# Nanobody designs against ribosomal protein bS16

The target is small ribosomal subunit protein bS16 from the Terrabacteria group.

Target sequence: MAVKIRLKRMGAKKKPFYRIVVADSRSPRDGRFIETIGTYNPVAEPAEIKIDEELALKWLQNGAKPSDTRSLLSKQGLLEKFHNLKYGK

Starting nanobody, numbered sequentially rather than by an antibody scheme: QVQLVESGGGMVQPGGSLRLSCAASGFSFDFGSMAWVRRAPGKGPEWVSTINSGGDGTYYADSVKGRFTISRDNAKNTLYLQMNSLKPEDTALYYCARNQNVLDYDNLKNMIYWGQGTQVTVSS

Here is the predicted structure of the unmutated complex.
């Protein structure tokens, strides 16, 4: 099973708000997602990122691949934590 | 502090119905999957049902399929289990839990933040 961590646009046309979701990469093209793991509000001041880190790390360990979320997950330190869990022991 | 509190259990005759609730606090309930697990007297834990974060992906053990319905209300931070056509073998302590991997929906190793349970007793 191939899954990705990606942004799902919510919110109004000029007020972007995103859910951070896990989706099956084999889904042809749908709004259907497997799981929500966080939210991203880019228009908040400061920009607001809410992630369940324990859940996100579990999905990364299960093979979920960041797509449009790689930079966001890196800024939260999650990619470093995942690397340390995978290779530090 | 994370807390899961089950309620709605009780004694019911065979064929009866009960609705279990699980009130959640201390974590982002609308992120991630939830599950129901039961422990019958003298037995280990048995997975019952799993629901994804959005509520549209549901999974059931064969022993309860068609009789039980899992649901959630993310606005109220509450998980539900509607149990119909209850049988004596459904007698158990019912727990809600957070599931860390909805794709591996029946694996108890993925389940954390257990409640104290609510007792369901089905007898005549």
């Amino acid at each position: 099973m191939a899954v990705k961590i990606r942004l799902k646009r919510m919110g109004a046309k000029k007020k972007p708000f995103y859910r951070i979701v896990v989706a099956d990469s084999r889904s042809p093209r749908d709004g259907r997602f497997i799981e929500t793991i966080g939210t991203y509000n880019p228009v908040a001041e400061p920009a607001e990122i809410k992630i369940d880190e324990e859940l996100a790390l579990k999905w990364l360990q299960n093979g979920a691949k960041p797509s449009d979320t790689r930079s966001l997950l890196s800024k939260q330190g999650l990619l470093e934590k995942f690397h340390n869990l995978k290779y530090g022991k | 502090q994370v807390q899961l509190v089950e309620s709605g259990g009780g004694m019911v005759q065979p064929g009866g119905s009960l609705r279990l609730s699980c009130a959640a606090s201390g974590f982002s309930f609308d992120f991630g999957s939830m599950a129901w697990v039961r422990r019958a007297p003298g037995k280990g834990p048995e997975w019952v049902s799993t629901i994804n974060s959005g509520g549209d992906g549901t999974y059931y053990a064969d022993s309860v399929k068609g009789r039980f319905t899992i649901s959630r209300d993310n606005a109220k931070n509450t998980l539900y289990l509607q149990m119909n056509s209850l049988k004596p073998e459904d007698t158990a302590l019912y727990y809600c839990a957070r599931n860390q991997n909805v794709l591996d929906y029946d694996n108890l190793k993925n389940m954390i933040y257990w409640g104290q349970g609510t007792q369901v007793t089905v007898s005549s």

Every structure here, and every gain, loss or lack of change in binding, is computed rather than measured.

## Design 1: asparagine 99 to phenylalanine, asparagine 101 to aspartate

With these two CDR3 replacements, the nanobody is predicted to bind far worse than the start. Originally, Asn99 only grazes the target's Glu35, and Asn101 its Trp59 and Asn62. The variant has no reliable pose, so the added bulk, the new negative charge or both could be responsible.

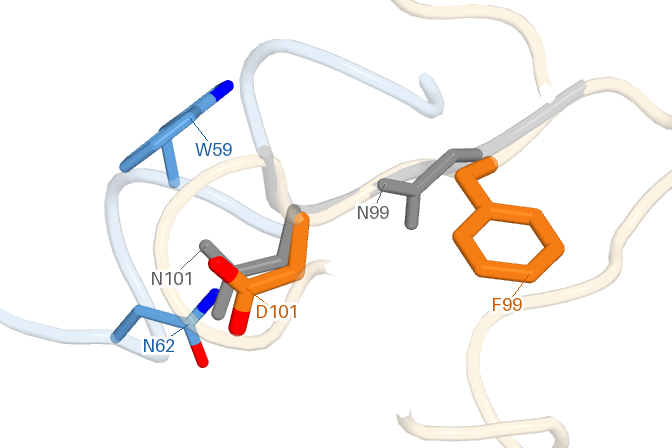
Positions 99 (asparagine to phenylalanine) and 101 (asparagine to aspartate) are overlaid on the earlier pose, with old side chains gray, new ones orange, and target Trp59 and Asn62 blue. Dashes in these pictures mark polar contacts in a single prediction; the text follows the consensus of the predictions, so the two can differ.

## Design 2: asparagine 101 to serine, tyrosine 113 to arginine

Predicted affinity is much lower than for the start. In CDR3, Tyr113 hydrogen-bonds to target Glu54, while Asn101 makes only glancing contact. Arginine might seem a natural partner for glutamate, but the variant cannot be placed with confidence, and the effects of the two replacements cannot be separated.

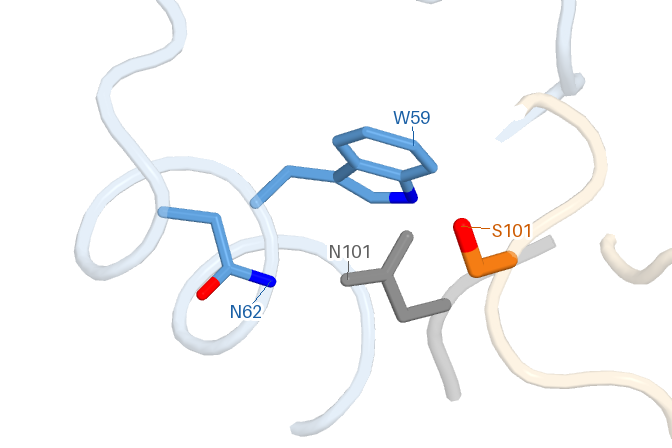
Asparagine 101 to serine is shown beside target Trp59 and Asn62.

## Design 3: aspartate 30 to glutamate, valine 102 to proline

The modelled interface deteriorates sharply from the start, leaving no dependable pose. Asp30 in CDR1 hardly meets target Thr36, whereas Val102 in CDR3 rests against target Glu35 and Trp59. Proline, which restricts the backbone at that packed position, is the likelier culprit, though this pair does not isolate it.

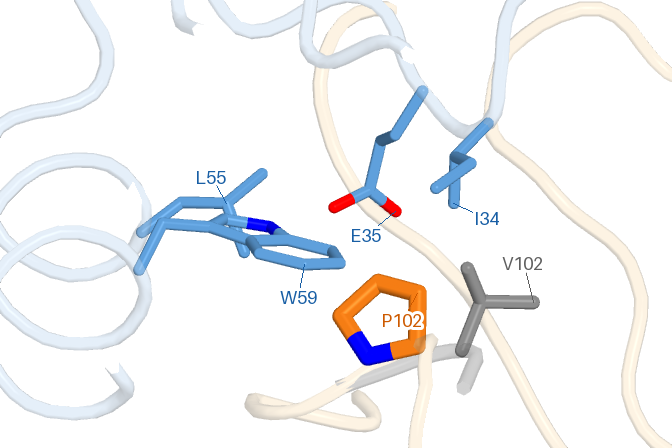
Valine 102 to proline is shown among target Ile34, Glu35, Leu55 and Trp59.

## Design 4: glycine 32 to arginine

This CDR1 replacement is predicted to bind far worse than the start. The binder's Gly32 forms a backbone-to-backbone hydrogen bond with Thr36 in a target strand. Such a close approach probably leaves no room for arginine, and the variant finds no convincing position.

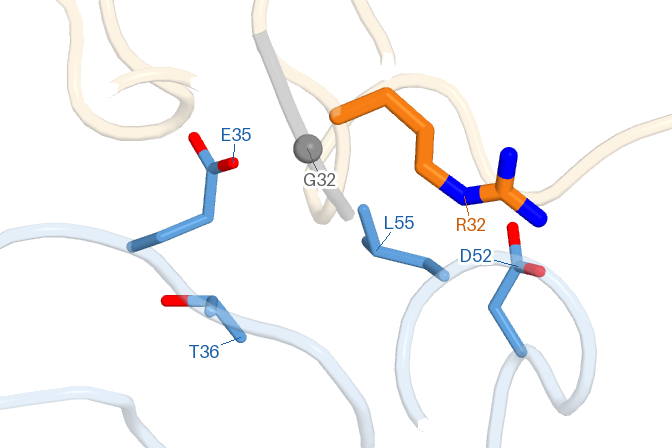
Glycine 32 to arginine is overlaid on the earlier pose near target Glu35, Thr36, Asp52 and Leu55.

## Design 5: aspartate 30 to proline

Predicted affinity is essentially unchanged, and the start remains the running best. The binder's Asp30 only brushes target Thr36, and Pro30 makes no lasting contact, so little appears to be lost or gained.

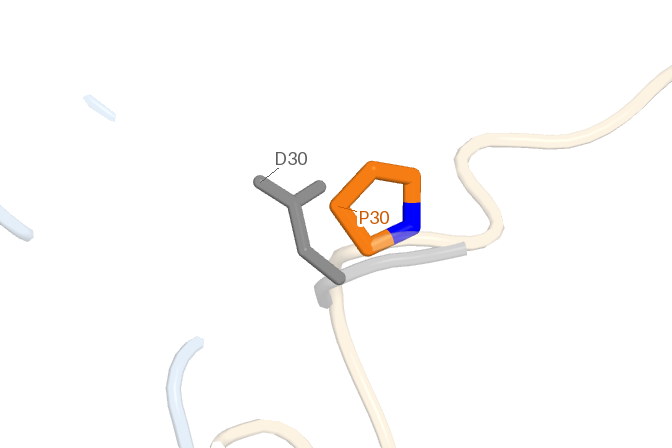
Aspartate 30 to proline is shown with no target residue near enough to draw.

## Design 6: glycine 57 to leucine

The modelled interface improves, and Leu57 is carried forward in the new running best. Gly57 in CDR2 has no stable contact, while leucine lightly touches target Arg32 and Ile34. Nearby, the binder's Ser53 gains backbone and side-chain hydrogen bonds to target Glu35. The benefit may therefore be partly indirect, with the loss of a flexible glycine settling the loop against the strand.

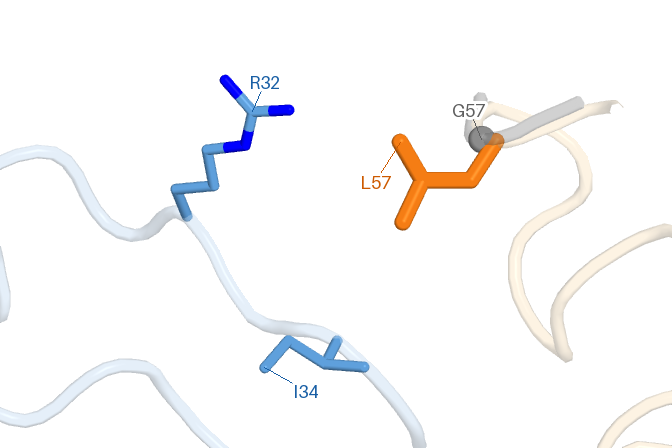
Glycine 57 to leucine is shown beside target Arg32 and Ile34.

## Design 7: serine 33 to tyrosine, arginine 98 to lysine

This pair is predicted to bind much worse than the running best. Ser33 in CDR1 has a backbone hydrogen bond to target Glu35, and Arg98 in CDR3 a salt bridge with target Asp52. Tyrosine may crowd the strand, and lysine keeps the charge but has less reach than arginine. Without a trustworthy pose, neither explanation can be singled out.

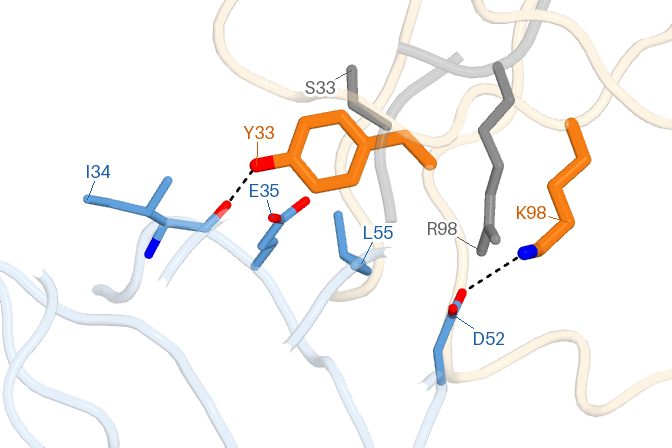
Serine 33 to tyrosine and arginine 98 to lysine are shown with target Ile34, Glu35, Asp52 and Leu55.

## Design 8: serine 33 to threonine, asparagine 101 to tyrosine

Predicted affinity is lower than for the running best. The binder's Thr33 keeps the backbone bond to target Glu35 and adds another hydrogen bond to it, while Tyr101 lies against target Lys58, Trp59 and Asn62, making fuller contact than asparagine. However, the binder's Gln100 loses its packing on Lys58, and Val102 its packing on Glu35. The local gains seem to come at the neighbours' expense.

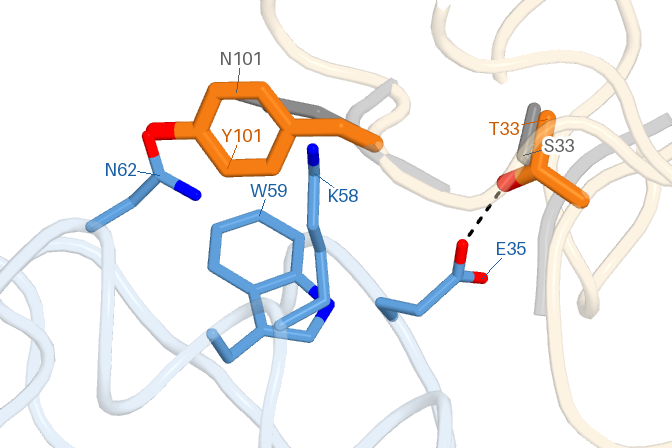
Serine 33 to threonine and asparagine 101 to tyrosine are shown with target Glu35, Lys58, Trp59 and Asn62.

## Design 9: aspartate 30 to tyrosine, serine 33 to histidine

The modelled interface deteriorates severely, and no reliable pose emerges. In the running best, Asp30 forms a salt bridge with target Arg19, which tyrosine cannot reproduce. Histidine also puts a ring where the binder's small Ser33 bonds to target Glu35. Crowding there would fit design 7 too, but neither design changes position 33 alone.

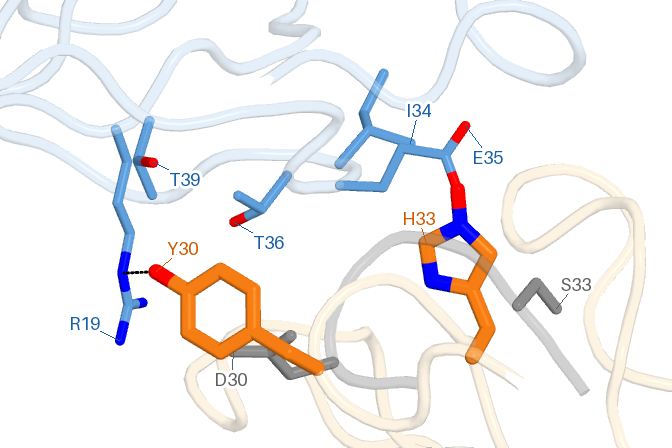
Aspartate 30 to tyrosine and serine 33 to histidine are shown near target Arg19, Glu35 and Thr36.

## Design 10: valine 102 to lysine

With lysine here, predicted affinity is far lower than for the running best. The binder's Val102 sits against target Glu35 and Trp59, whereas the variant has no well-defined placement. Despite the nearby acid, this spot seems to suit a compact nonpolar group better than a long charged one that is costly to bury.

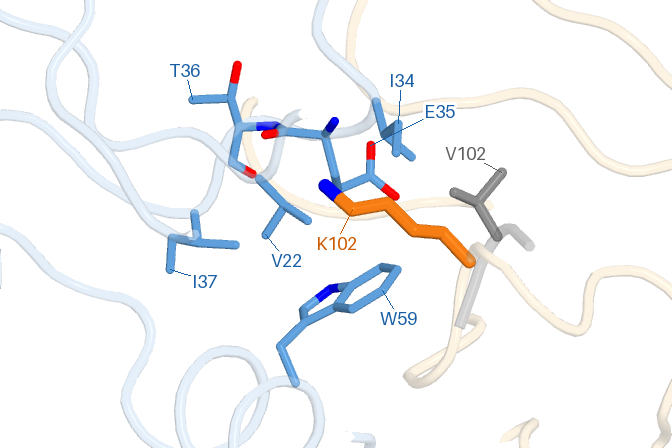
Valine 102 to lysine is overlaid on the earlier pose among target Val22, Ile34, Glu35, Ile37 and Trp59.

## Design 11: aspartate 30 to glutamate, aspartate 106 to glycine

The nanobody is predicted to bind better, and both replacements enter the running best. The binder's Asp30 pairs with target Arg19, but Glu30 holds no steady contact in this model. Position 106 in CDR3 has none before or after. The contacts do not explain the gain.

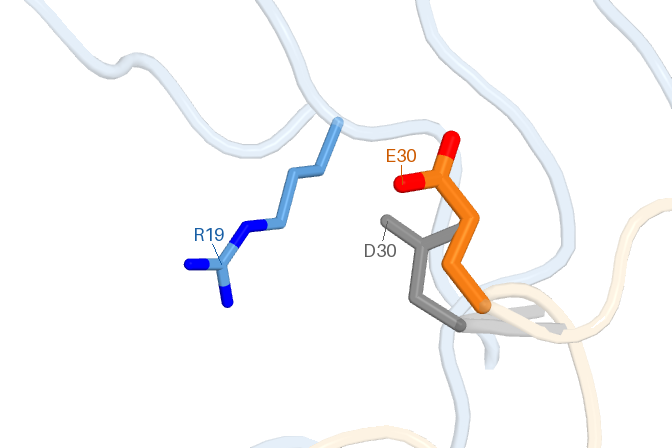
Aspartate 30 to glutamate is shown with target Arg19.

## Design 12: valine 102 to proline

On its own, this replacement is predicted to bind far worse than the running best. Pro102 still meets target Glu35 and Trp59, and the binder's Leu57 gains packing on target Arg32, but Gln100 in CDR3 loses its hydrogen bond to target Glu54. Proline may distort the loop even while filling valine's place, which could also account for design 3.

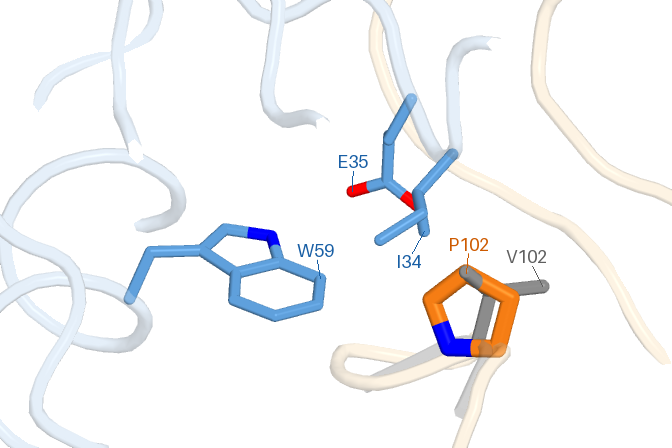
Valine 102 to proline is shown against target Ile34, Glu35 and Trp59.

## Design 13: serine 28 to tyrosine, asparagine 52 to histidine

Relative to the running best, the modelled interface deteriorates. Tyr28 in CDR1 reaches target Lys50, Ile51 and Asp52, where serine has no stable contact, and His52 in CDR2 keeps asparagine's hydrogen bond to the backbone of target Ile34. Yet the binder's Ser33 and Ser53 lose their hydrogen bonds to target Glu35. That network appears to be worth more than the added packing.

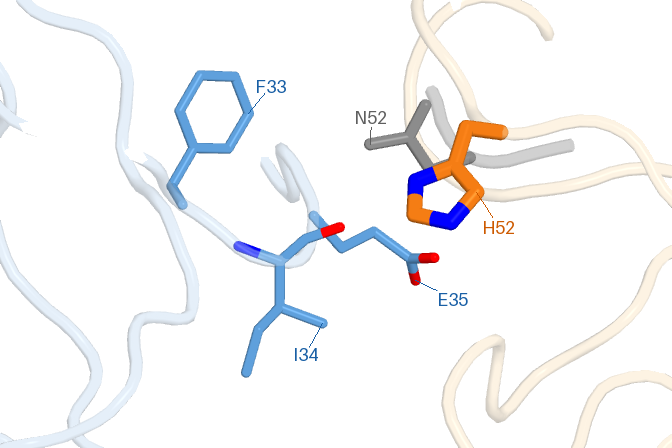
Asparagine 52 to histidine is shown beside target Phe33, Ile34 and Glu35.

## Design 14: serine 28 to threonine, glutamine 100 to phenylalanine

Predicted affinity is higher, and the running best takes on both replacements. The binder's Gln100 hydrogen-bonds to Glu54 and leans on Lys58 in a target helix. Phe100 gives up that bond but lies across Glu54, Leu55 and Lys58, and the binder's Tyr113 gains packing on Glu54. An aromatic ring plausibly suits the leucine and the carbon stems of the charged residues. Position 28 makes no steady contact either way, so Phe100 is the likelier contributor, although it is not introduced alone.

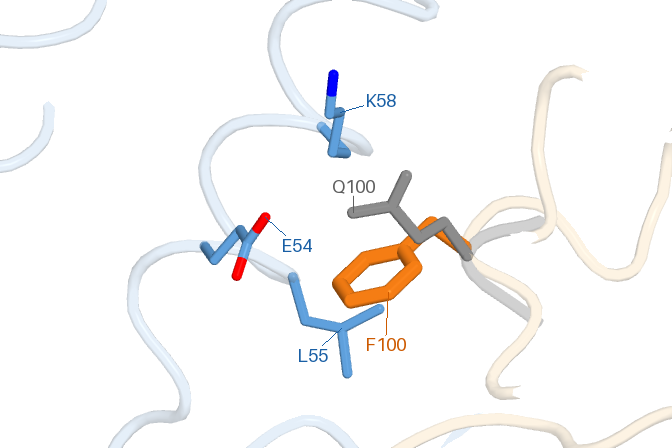
Glutamine 100 to phenylalanine is shown against target Glu54, Leu55 and Lys58.

## Design 15: leucine 103 to tryptophan

This CDR3 variant is predicted to bind worse than the running best. Leu103 nestles against target Met1, Ile34 and Trp59. Tryptophan loses Met1, keeps the other two and adds target Val22, Ala23, Asp24 and Phe33, while the binder's Ile112 gains contact with target Lys58. The broader contact does not explain the decline, though fitting the large ring may involve strain.

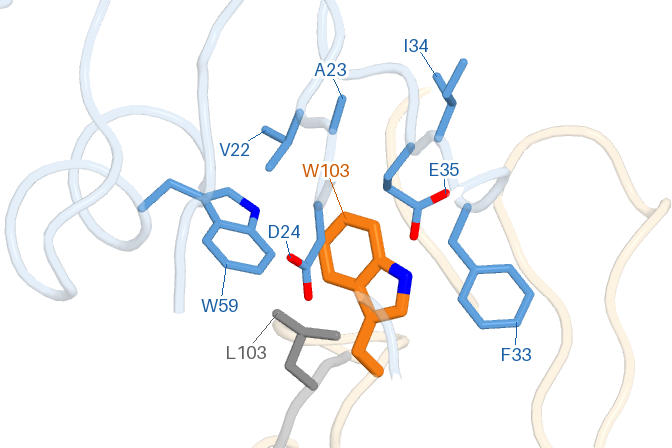
Leucine 103 to tryptophan is shown among target Val22, Asp24, Phe33, Ile34 and Trp59.

## Design 16: phenylalanine 100 to lysine

The modelled interface deteriorates greatly from the running best. Of the three target residues under Phe100, lysine retains only Lys58, bringing two positive charges together. The binder's Tyr113 also stops packing against target Glu54. Repulsion and lost nonpolar contact probably both contribute.

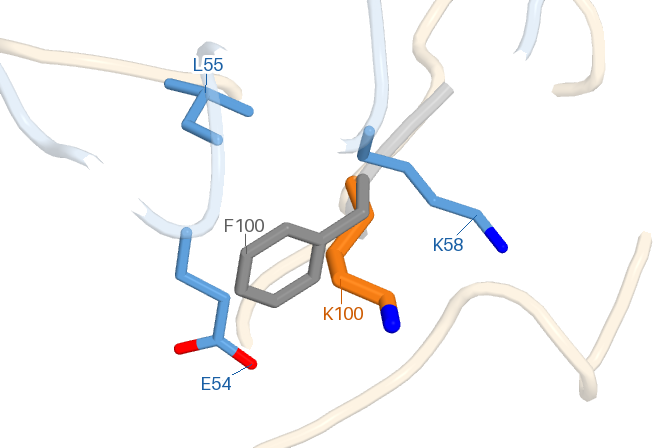
Phenylalanine 100 to lysine is shown with target Glu54, Leu55 and Lys58.

## Design 17: tyrosine 113 to glycine

Predicted affinity is lower, so the running best stands. The binder's Tyr113 both hydrogen-bonds to target Glu54 and rests against it. Glycine does neither, which likely loosens the hold of CDR3 on the helix.

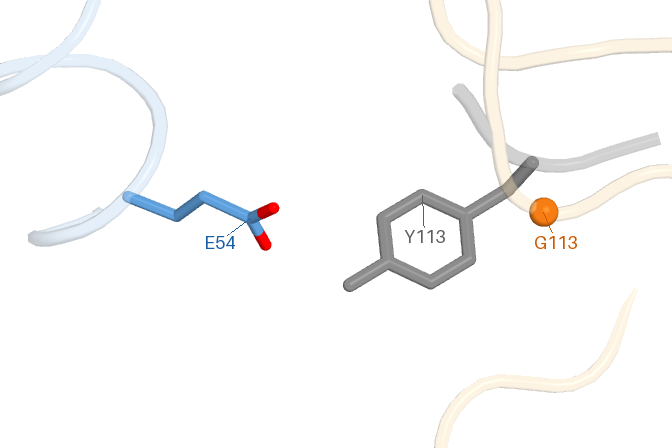
Tyrosine 113 to glycine is shown beside target Glu54.

## The overall best and what the predictions favor

Design 14 is the overall best and is predicted to bind far better than the start. It carries Thr28, Glu30, Leu57, Phe100 and Gly106.

Final sequence: QVQLVESGGGMVQPGGSLRLSCAASGFTFEFGSMAWVRRAPGKGPEWVSTINSGGDLTYYADSVKGRFTISRDNAKNTLYLQMNSLKPEDTALYYCARNFNVLDYGNLKNMIYWGQGTQVTVSS

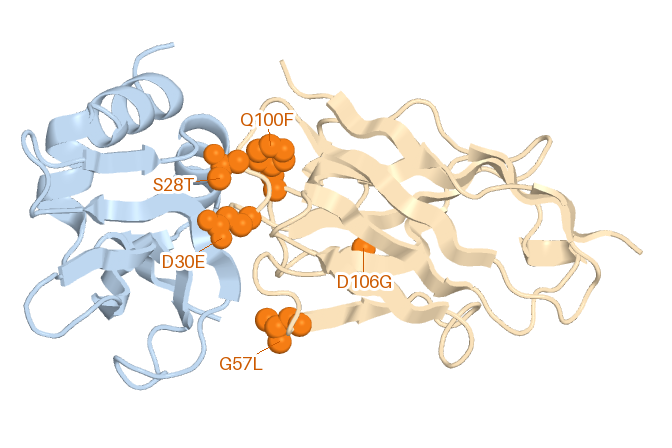
The whole final complex shows the target in pale blue and the binder in pale orange, with side chains that differ from the start as orange spheres.

Along the target strand from Ile34 to Thr39, the predictions favor a close, hydrogen-bonded fit. In the confidently modelled final complex, the binder's Gly32 pairs with the backbone of target Thr36, its small polar Ser33 and Ser53 bond to Glu35, and its Asn52 bonds to the backbone of Ile34. The binder's Phe31 supplies aromatic packing alongside. Salt bridges join binder Arg98 to target Asp52, binder Asp56 to target Arg32, and binder Glu30 to target Arg19, though the last is not seen consistently.

At the target helix, the predictions favor uncharged CDR3 side chains: aromatic rings at 100 and 113 around target Glu54, and a compact valine at 102 and a medium-sized leucine at 103 against target Trp59. They disfavor lysine at 100 or 102, proline at 102, tryptophan at 103, glycine at 113, arginine at 32 and, less certainly, rings at 33. Extra contact does not raise predicted affinity in the designs where existing interactions with target Glu35 are lost.